The target is Inhibitor I9 domain-containing protein from Rhizoctonia solani.

Target sequence: MRGYTILFTDDATKEQMDNYKQRIQGSGGSIKHEYGSLKGVSVTLPNDHVQSLANDPIVNIMEVDSAVTTQG

Starting nanobody, numbered sequentially along the chain: QVQLVESGGGLVQAGGSLRLSCAASGSGFSRAVVGWYRQAPGKQRDFLAVIAPLGSSRYADSVKGRFTISRDNAKNTAYLQMNSLKVEDTAVYYCAAEIPGGSTDAYWGQGTQVTVSS

Modelled complex:
Amino acid sequence: MRGYTILFTDDATKEQMDNYKQRIQGSGGSIKHEYGSLKGVSVTLPNDHVQSLANDPIVNIMEVDSAVTTQG
Amino acid sequence: QVQLVESGGGLVQAGGSLRLSCAASGSGFSRAVVGWYRQAPGKQRDFLAVIAPLGSSRYADSVKGRFTISRDNAKNTAYLQMNSLKVEDTAVYYCAAEIPGGSTDAYWGQGTQVTVSS
């Protein structure tokens, strides 16, 4: 399980974003926060589903929250 | 509660450069997603750039290659470096930040005016 910040494309619809959140939960992940105005989510994901979730066309950015240099 | 203050706006000649700053007060900036937007009179607010907590960034096509978003988490500040400015870049520029675990709405600054003369 690792934390990620995911930012969606500008044209992602509410339905597409809702479906993506269901994919996260169905993969054994969880949603920590939903970025309303900035169109994104903060999540935890199991390692074996990350690549398929990153390849979704509505994903623009997927950044690891727990980089080894992060303090605080 | 987070407050955001933009600075660095002003009058600049076309082809010139400006660096905008977005200074945050309060806690949690290092975990925030930060964006820059602009609004010209009579127009809708335009997305420009967004930066994730560790520095991954996305740009609108209209500014890609000319604008660079960055952040300094130790100073609780995000920046927008604007190069090759055009008259069409004249607008009020706003920063926004959204911190995980807080409100789903972004915090917005009051804006800083950028005017590009030909």
């Amino acid at each position: 399980m690792r934390g990620y910040t995911i930012l969606f494309t500008d044209d992602a619809t509410k339905e597409q974003m809702d479906n993506y959140k269901q994919r996260i939960q169905g993969s054994g992940g969880s949603i920590k926060h939903e970025y309303g105005s900035l169109k994104g989510v903060s999540v935890t994901l199991p390692n074996d589903h990350v690549q398929s979730l990153a390849n979704d066309p509505i994903v623009n950015i997927m950044e690891v929250d727990s980089a080894v240099t992060t303090q605080g | 509660q987070v407050q955001l203050v933009e600075s660095g706006g002003g009058l600049v000649q076309a082809g010139g450069s400006l660096r905008l700053s977005c200074a945050a007060s309060g806690s949690g900036f290092s975990r925030a997603v930060v964006g820059w937007y602009r609004q010209a009179p009579g127009k809708q607010r335009d997305f420009l750039a967004v930066i994730a907590p560790l520095g991954s960034s996305r740009y609108a096509d209209s500014v890609k290659g000319r604008f660079t978003i960055s952040r300094d988490n130790a100073k609780n500040t995000a920046y927008l470096q604007m190069n090759s400015l055009k008259v069409e870049d004249t607008a009020v520029y706003y920063c926004a930040a959204e911190i995980p675990g807080g409100s789903t709405d972004a915090y917005w600054g009051q804006g800083t005016q950028v005017t590009v003369s030909s």

All structures here are predicted, and every effect on binding is computed from those models rather than measured.

## Step 1: S57T

What does S57T in the binder's CDR2 do to the starting design?

Result: The ranking is essentially unchanged, so the start remains the parent, the design to beat. Serine and threonine both only graze target I61. Binder E98 gains a hydrogen bond to the backbone of target L38, without evident benefit.

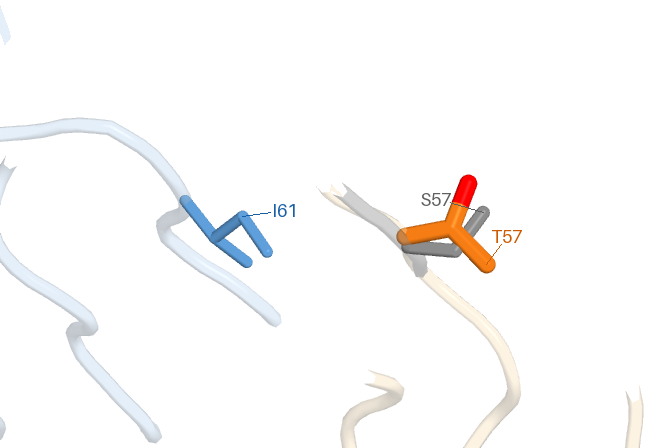
S57T beside target I61, with the old side chain gray, the new one orange and target residues blue. These views use one predicted model apiece and draw its polar contacts as dashes; the text follows the consensus of the predictions, so the two can differ.

## Step 2: R31H/P53I/L54F/S56G

How does the design fare with R31H/P53I/L54F/S56G, spanning CDR1 and CDR2?

Result: It ranks worse and is dropped. In the parent, binder L54 and S56 hydrogen-bond to target E63, while R31 and P53 make only light contact. The variant cannot be placed reliably on the target. Losing the serine hydroxyl may matter, but no mutation is isolated.

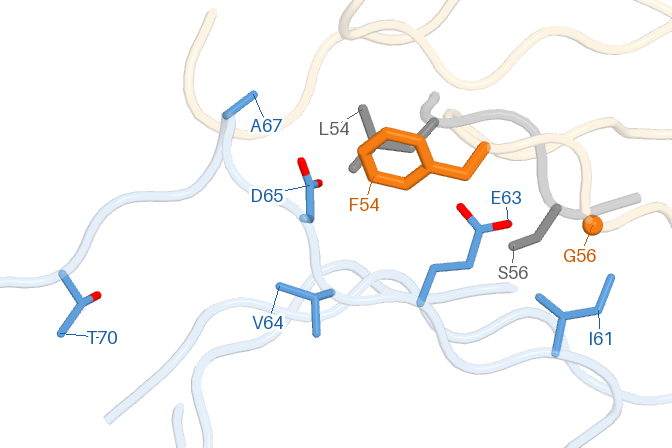
L54F and S56G near target I61, E63, V64 and D65.

## Step 3: G102E/T104V

What follows from G102E/T104V in CDR3?

Result: The modelled interface holds level, and the parent stays. Glutamate brushes target H33 as glycine did, while valine loses threonine's faint contacts with target H33, E34 and G36. Both positions appear peripheral.

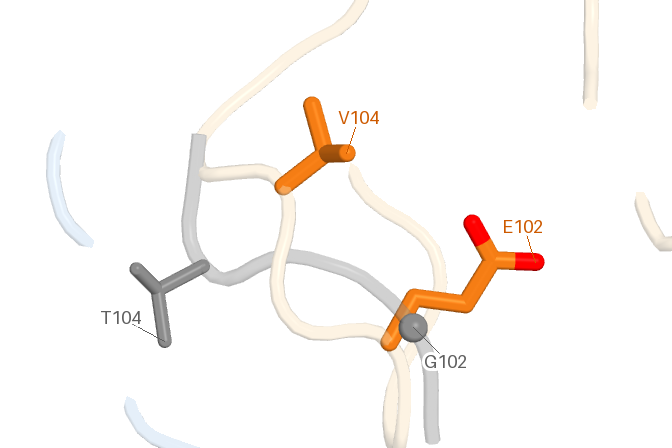
G102E and T104V, with the old binder laid onto the new pose and no target residue near enough to draw.

## Step 4: G55N

How does CDR2 respond to G55N?

Result: Predicted affinity hardly moves, and the mutation is not kept. Binder position 55 hydrogen-bonds to target E63 through its backbone, which asparagine supplies as well as glycine.

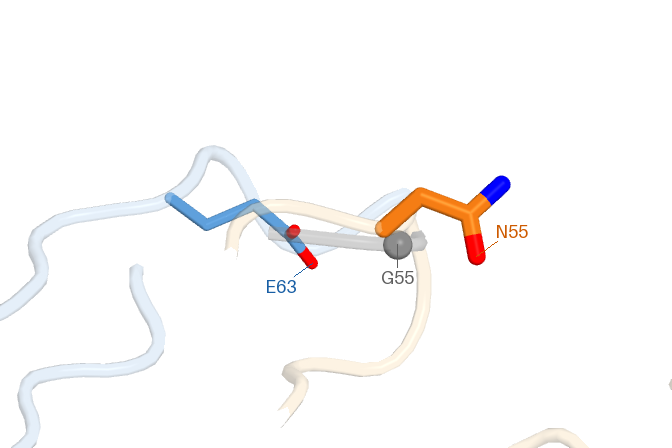
G55N beside target E63.

## Step 5: V50M/A52P/P53D/P100K

What happens with V50M/A52P/P53D/P100K, in CDR2 and CDR3?

Result: The variant ranks far worse and is discarded. In the parent, binder V50 rests against target L7, A52 against E63, and P100 against H33 and Y35. The variant has no dependable binding pose. Moving prolines could reshape both loops, and aspartate near target E63 could be repelled, but these possibilities cannot be separated.

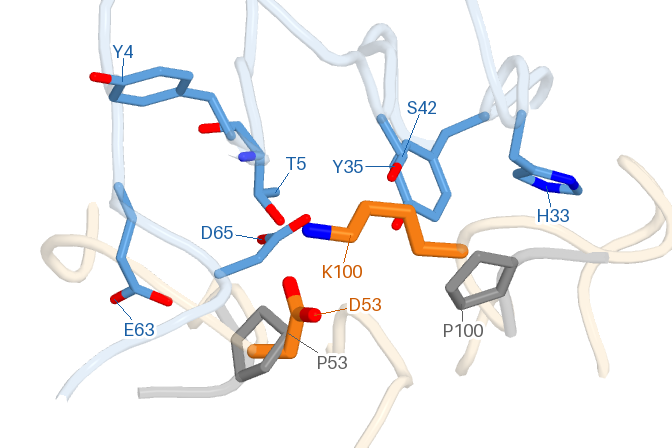
P53D and P100K, with the variant laid onto the earlier design's pose, near target T5, H33, Y35 and E63.

## Step 6: Y59E

What is the effect of Y59E in CDR2?

Result: Predicted affinity rises, and this design becomes the parent. Neither tyrosine nor glutamate touches the target consistently, so the contacts do not explain the gain.

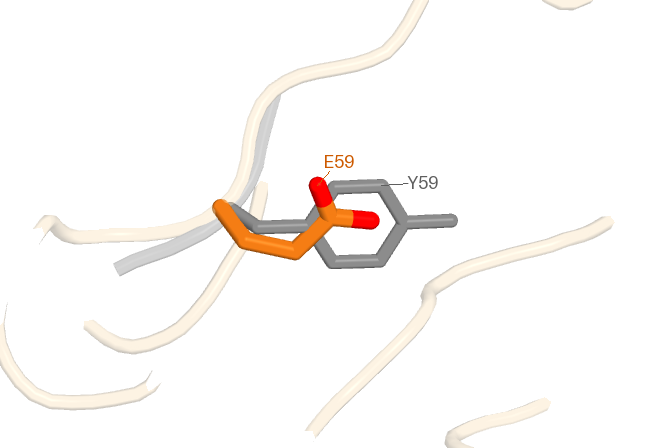
Y59E, with no target residue near enough to draw.

## Step 7: L54F/A96V

How does the new parent take L54F/A96V, in CDR2 and CDR3?

Result: The modelled interface improves, and both mutations carry forward. Binder F54 keeps the backbone hydrogen bond and packing with target E63, and its larger side chain also reaches D65. Binder V96 presses against target L38, which alanine only skimmed.

Elsewhere, binder V50 gains contact with target L38 while binder Y37 loses it. Binder S56 now meets target I61, and R58 hydrogen-bonds to the backbone of target F8. Either mutation, or both, could account for the gain.

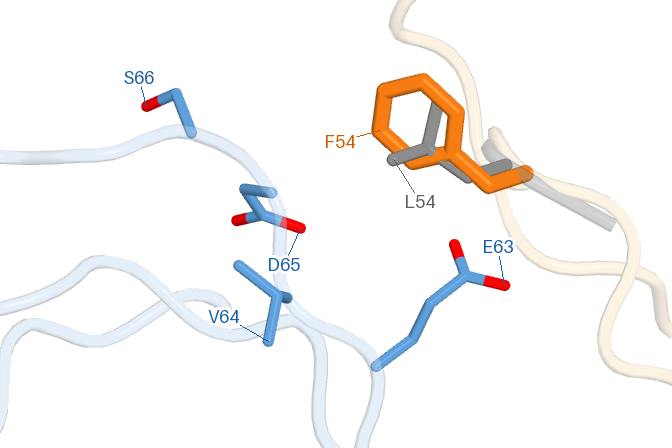
L54F near target E63, V64, D65 and S66.

## Step 8: R58G/V96A/I99V/T104S

Where does R58G/V96A/I99V/T104S, which shrinks side chains in CDR2 and CDR3, leave the design?

Result: It ranks better and becomes the parent. Binder R58 had a salt bridge with target D10 and hydrogen bonds to N60 and the F8 backbone, whereas glycine merely grazes target N60 and I61. Binder V99 brushes target H33 as isoleucine did, and S104 makes no lasting contact.

With alanine restored at 96, binder Y37 regains target L38, while V50 loses L38 and S56 loses I61. These contacts offer no clear reason for the gain, though the arginine's bonds are evidently dispensable in this combination.

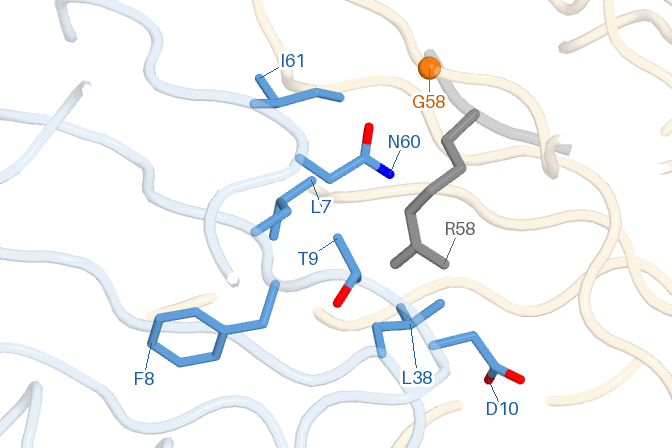
R58G near target F8, D10, N60 and I61.

## Step 9: V99F/G102A

What comes of enlarging two CDR3 residues with V99F/G102A?

Result: The ranking stays about level, so neither is adopted. Binder F99 gains a backbone hydrogen bond to target H33, and A102 touches that histidine as lightly as glycine did. An extra hydrogen bond need not make a better design.

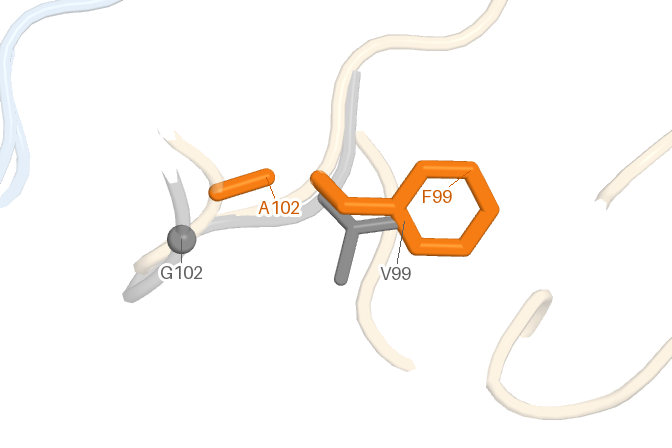
V99F and G102A, with no target residue near enough to draw.

## Step 10: F54R

How does F54R, a change from aromatic to charged in CDR2, compare?

Result: It is computed to be neutral, and F54 stays. Arginine preserves the contacts with target E63 and D65, extends to S66 and A67, and hydrogen-bonds to the V64 backbone. Its positive charge plausibly suits this acidic patch, but the cost of immobilizing a flexible side chain may offset the extra contacts.

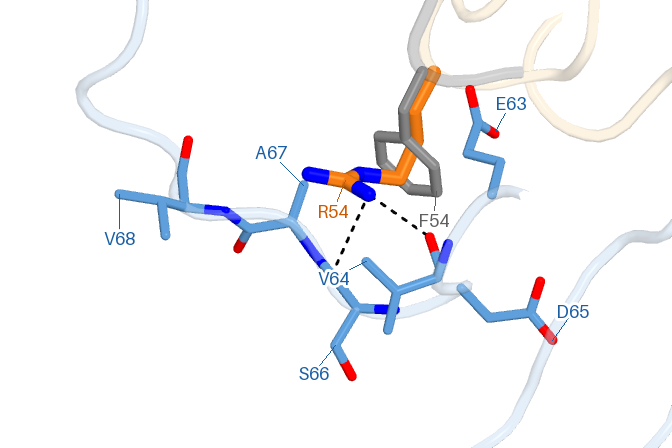
F54R along target residues E63 to V68.

## Step 11: A96W/E98L

What do the hydrophobic substitutions A96W/E98L in CDR3 do?

Result: Predicted affinity falls sharply, and the pair is rejected. Binder W96 and L98 both reach target L7, but leucine cannot make glutamate's hydrogen bond to the backbone of target G36. The pose shifts, and binder V33 loses target L7, Y35 and L38.

New contacts from binder R45, F47 and V50 do not compensate. The bulky tryptophan, the missing polar anchor or both may displace the binder.

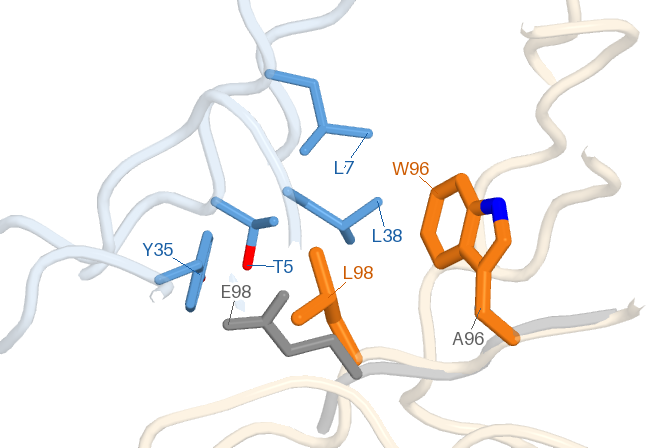
A96W and E98L, with the old binder laid onto the new pose, near target T5, L7, Y35 and L38.

## Step 12: V34A/G35E/S57W/A96P

How does V34A/G35E/S57W/A96P, which touches every CDR, turn out?

Result: The modelled interface deteriorates greatly, and the parent stands. Binder E35 now lies against target L38, while binder A34, P96 and Y37 lose touch with it. Binder W57 still only skims target I61, and E98 gains a hydrogen bond to target S37. A charge beside the leucine or a proline in the strand could be costly, but neither is tested alone.

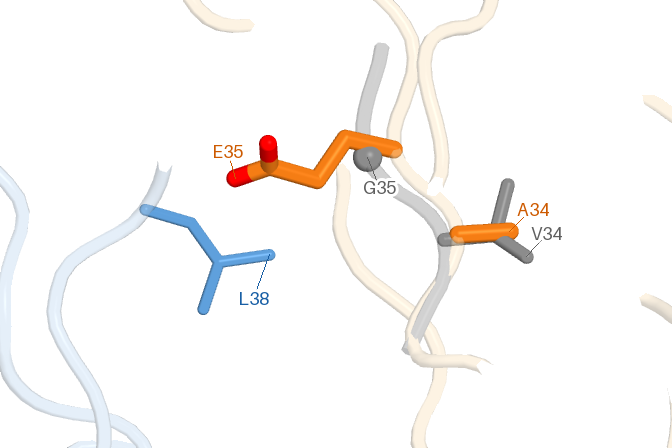
V34A and G35E near target L38.

## Step 13: G55A

What does adding a methyl group with G55A change?

Result: The design ranks about the same, and glycine is retained. The backbone hydrogen bond to target E63 persists, and binder F54 picks up contact with target S66. As with asparagine, the side chain at 55 seems to matter little.

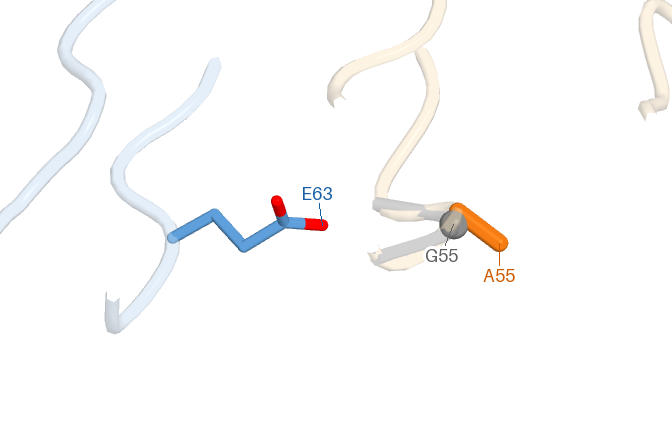
G55A beside target E63.

## Step 14: F54L/G58R/E59Y/V99I

What happens when F54L/G58R/E59Y/V99I restores these residues to their starting identities?

Result: The reversal is computed to be strongly unfavorable and is discarded. Binder L54 holds target E63 but loses D65, and R58 meets target N60 without its earlier salt bridge. Positions 59 and 99 show no change in contact. The parent's residues matter as a group, with their individual shares unresolved.

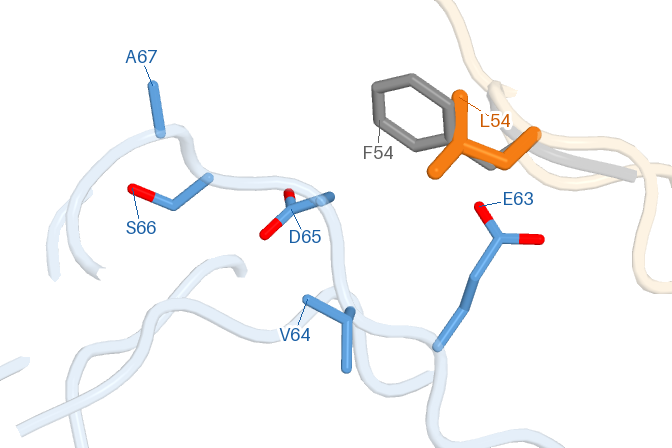
F54L near target E63, V64, D65, S66 and A67.

## Step 15: G101I

How does G101I in CDR3 fare?

Result: Predicted affinity is roughly unchanged, and the parent stays. Glycine's backbone hydrogen bond to target H33 gives way to a glancing contact, suggesting that the bond contributes little.

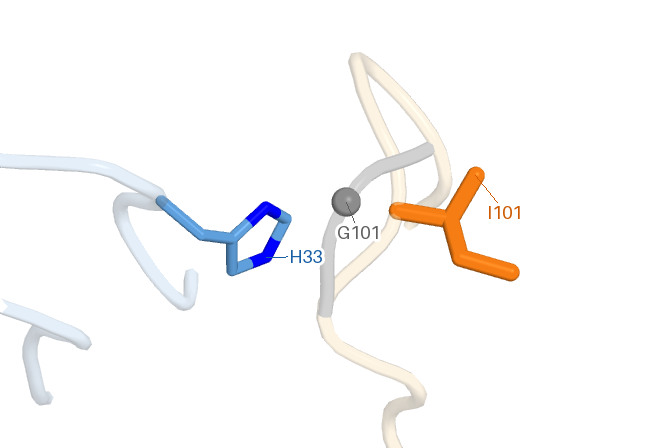
G101I beside target H33.

## Step 16: S56G

What is the effect of S56G on its own?

Result: The variant ranks worse, so serine remains. Glycine keeps the backbone hydrogen bond to target E63 but loses the side-chain hydrogen bond and packing. The hydroxyl probably helps secure that carboxylate, and its loss may also have contributed in step 2.

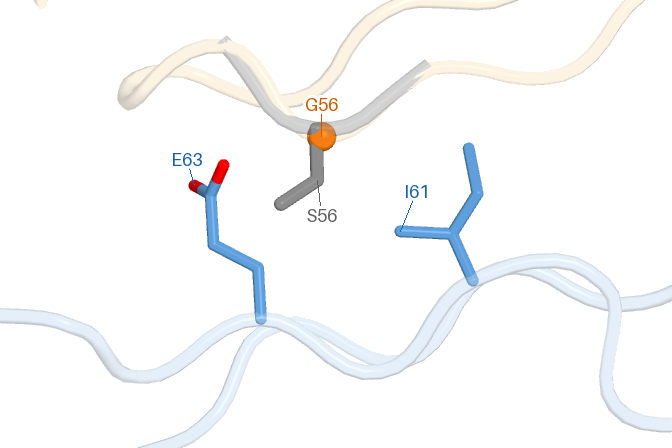
S56G near target I61 and E63.

## Step 17: G35N

How does the binder respond to G35N in CDR1?

Result: Predicted affinity drops steeply, and the mutation is rejected. Binder N35 sits against target L38, and binder Y37 loses that contact, as happened with glutamate in step 12. Since the Y37 contact also vanished in the favorable step 7, the likelier problem is a larger, polar side chain crowding the leucine.

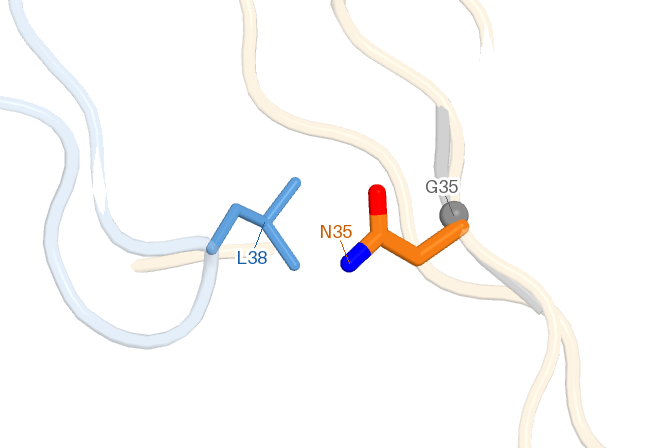
G35N beside target L38.

## What this target wants from a binder

The best design comes from step 8 and carries L54F/R58G/Y59E/I99V/T104S. It ranks far better than the start, and its predicted interface is moderately confident.

Final sequence: QVQLVESGGGLVQAGGSLRLSCAASGSGFSRAVVGWYRQAPGKQRDFLAVIAPFGSSGEADSVKGRFTISRDNAKNTAYLQMNSLKVEDTAVYYCAAEVPGGSSDAYWGQGTQVTVSS

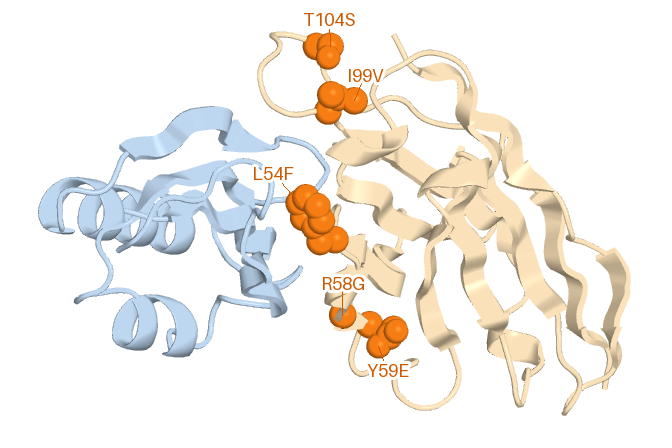
The final complex, with the target pale blue, the binder pale orange and side chains that differ from the start as orange spheres.

The predictions favor a close fit around target L7, Y35 and L38. Binder V33 meets all of them, V50 covers target L7, and Y37 contacts target L38 and hydrogen-bonds to the S37 backbone. Binder E98 lies against target Y35 and L38 while bonding to the G36 backbone, P100 covers target H33 and Y35, and F47 touches target D10. This region appears to want glycine at binder position 35, alanine or valine at 96, and a hydrogen-bonding side chain at 98, though only position 35 is tested alone.

At target E63, the predictions favor backbone hydrogen bonds from binder positions 54 to 56, with A52 alongside and a serine hydroxyl at 56. Phenylalanine and arginine serve about equally at 54, both reaching target D65. Glutamate is preferred to tyrosine at 59 for reasons the contacts do not reveal, and glycine at 58 is supported only in combination. Binder positions 55, 57, 99, 101, 102 and 104 tolerate some variation.

The models argue against crowding target L38 with polar side chains, removing the serine at 56, combining tryptophan at 96 with leucine at 98, or remodelling the contact residues of CDR2 and CDR3 all at once.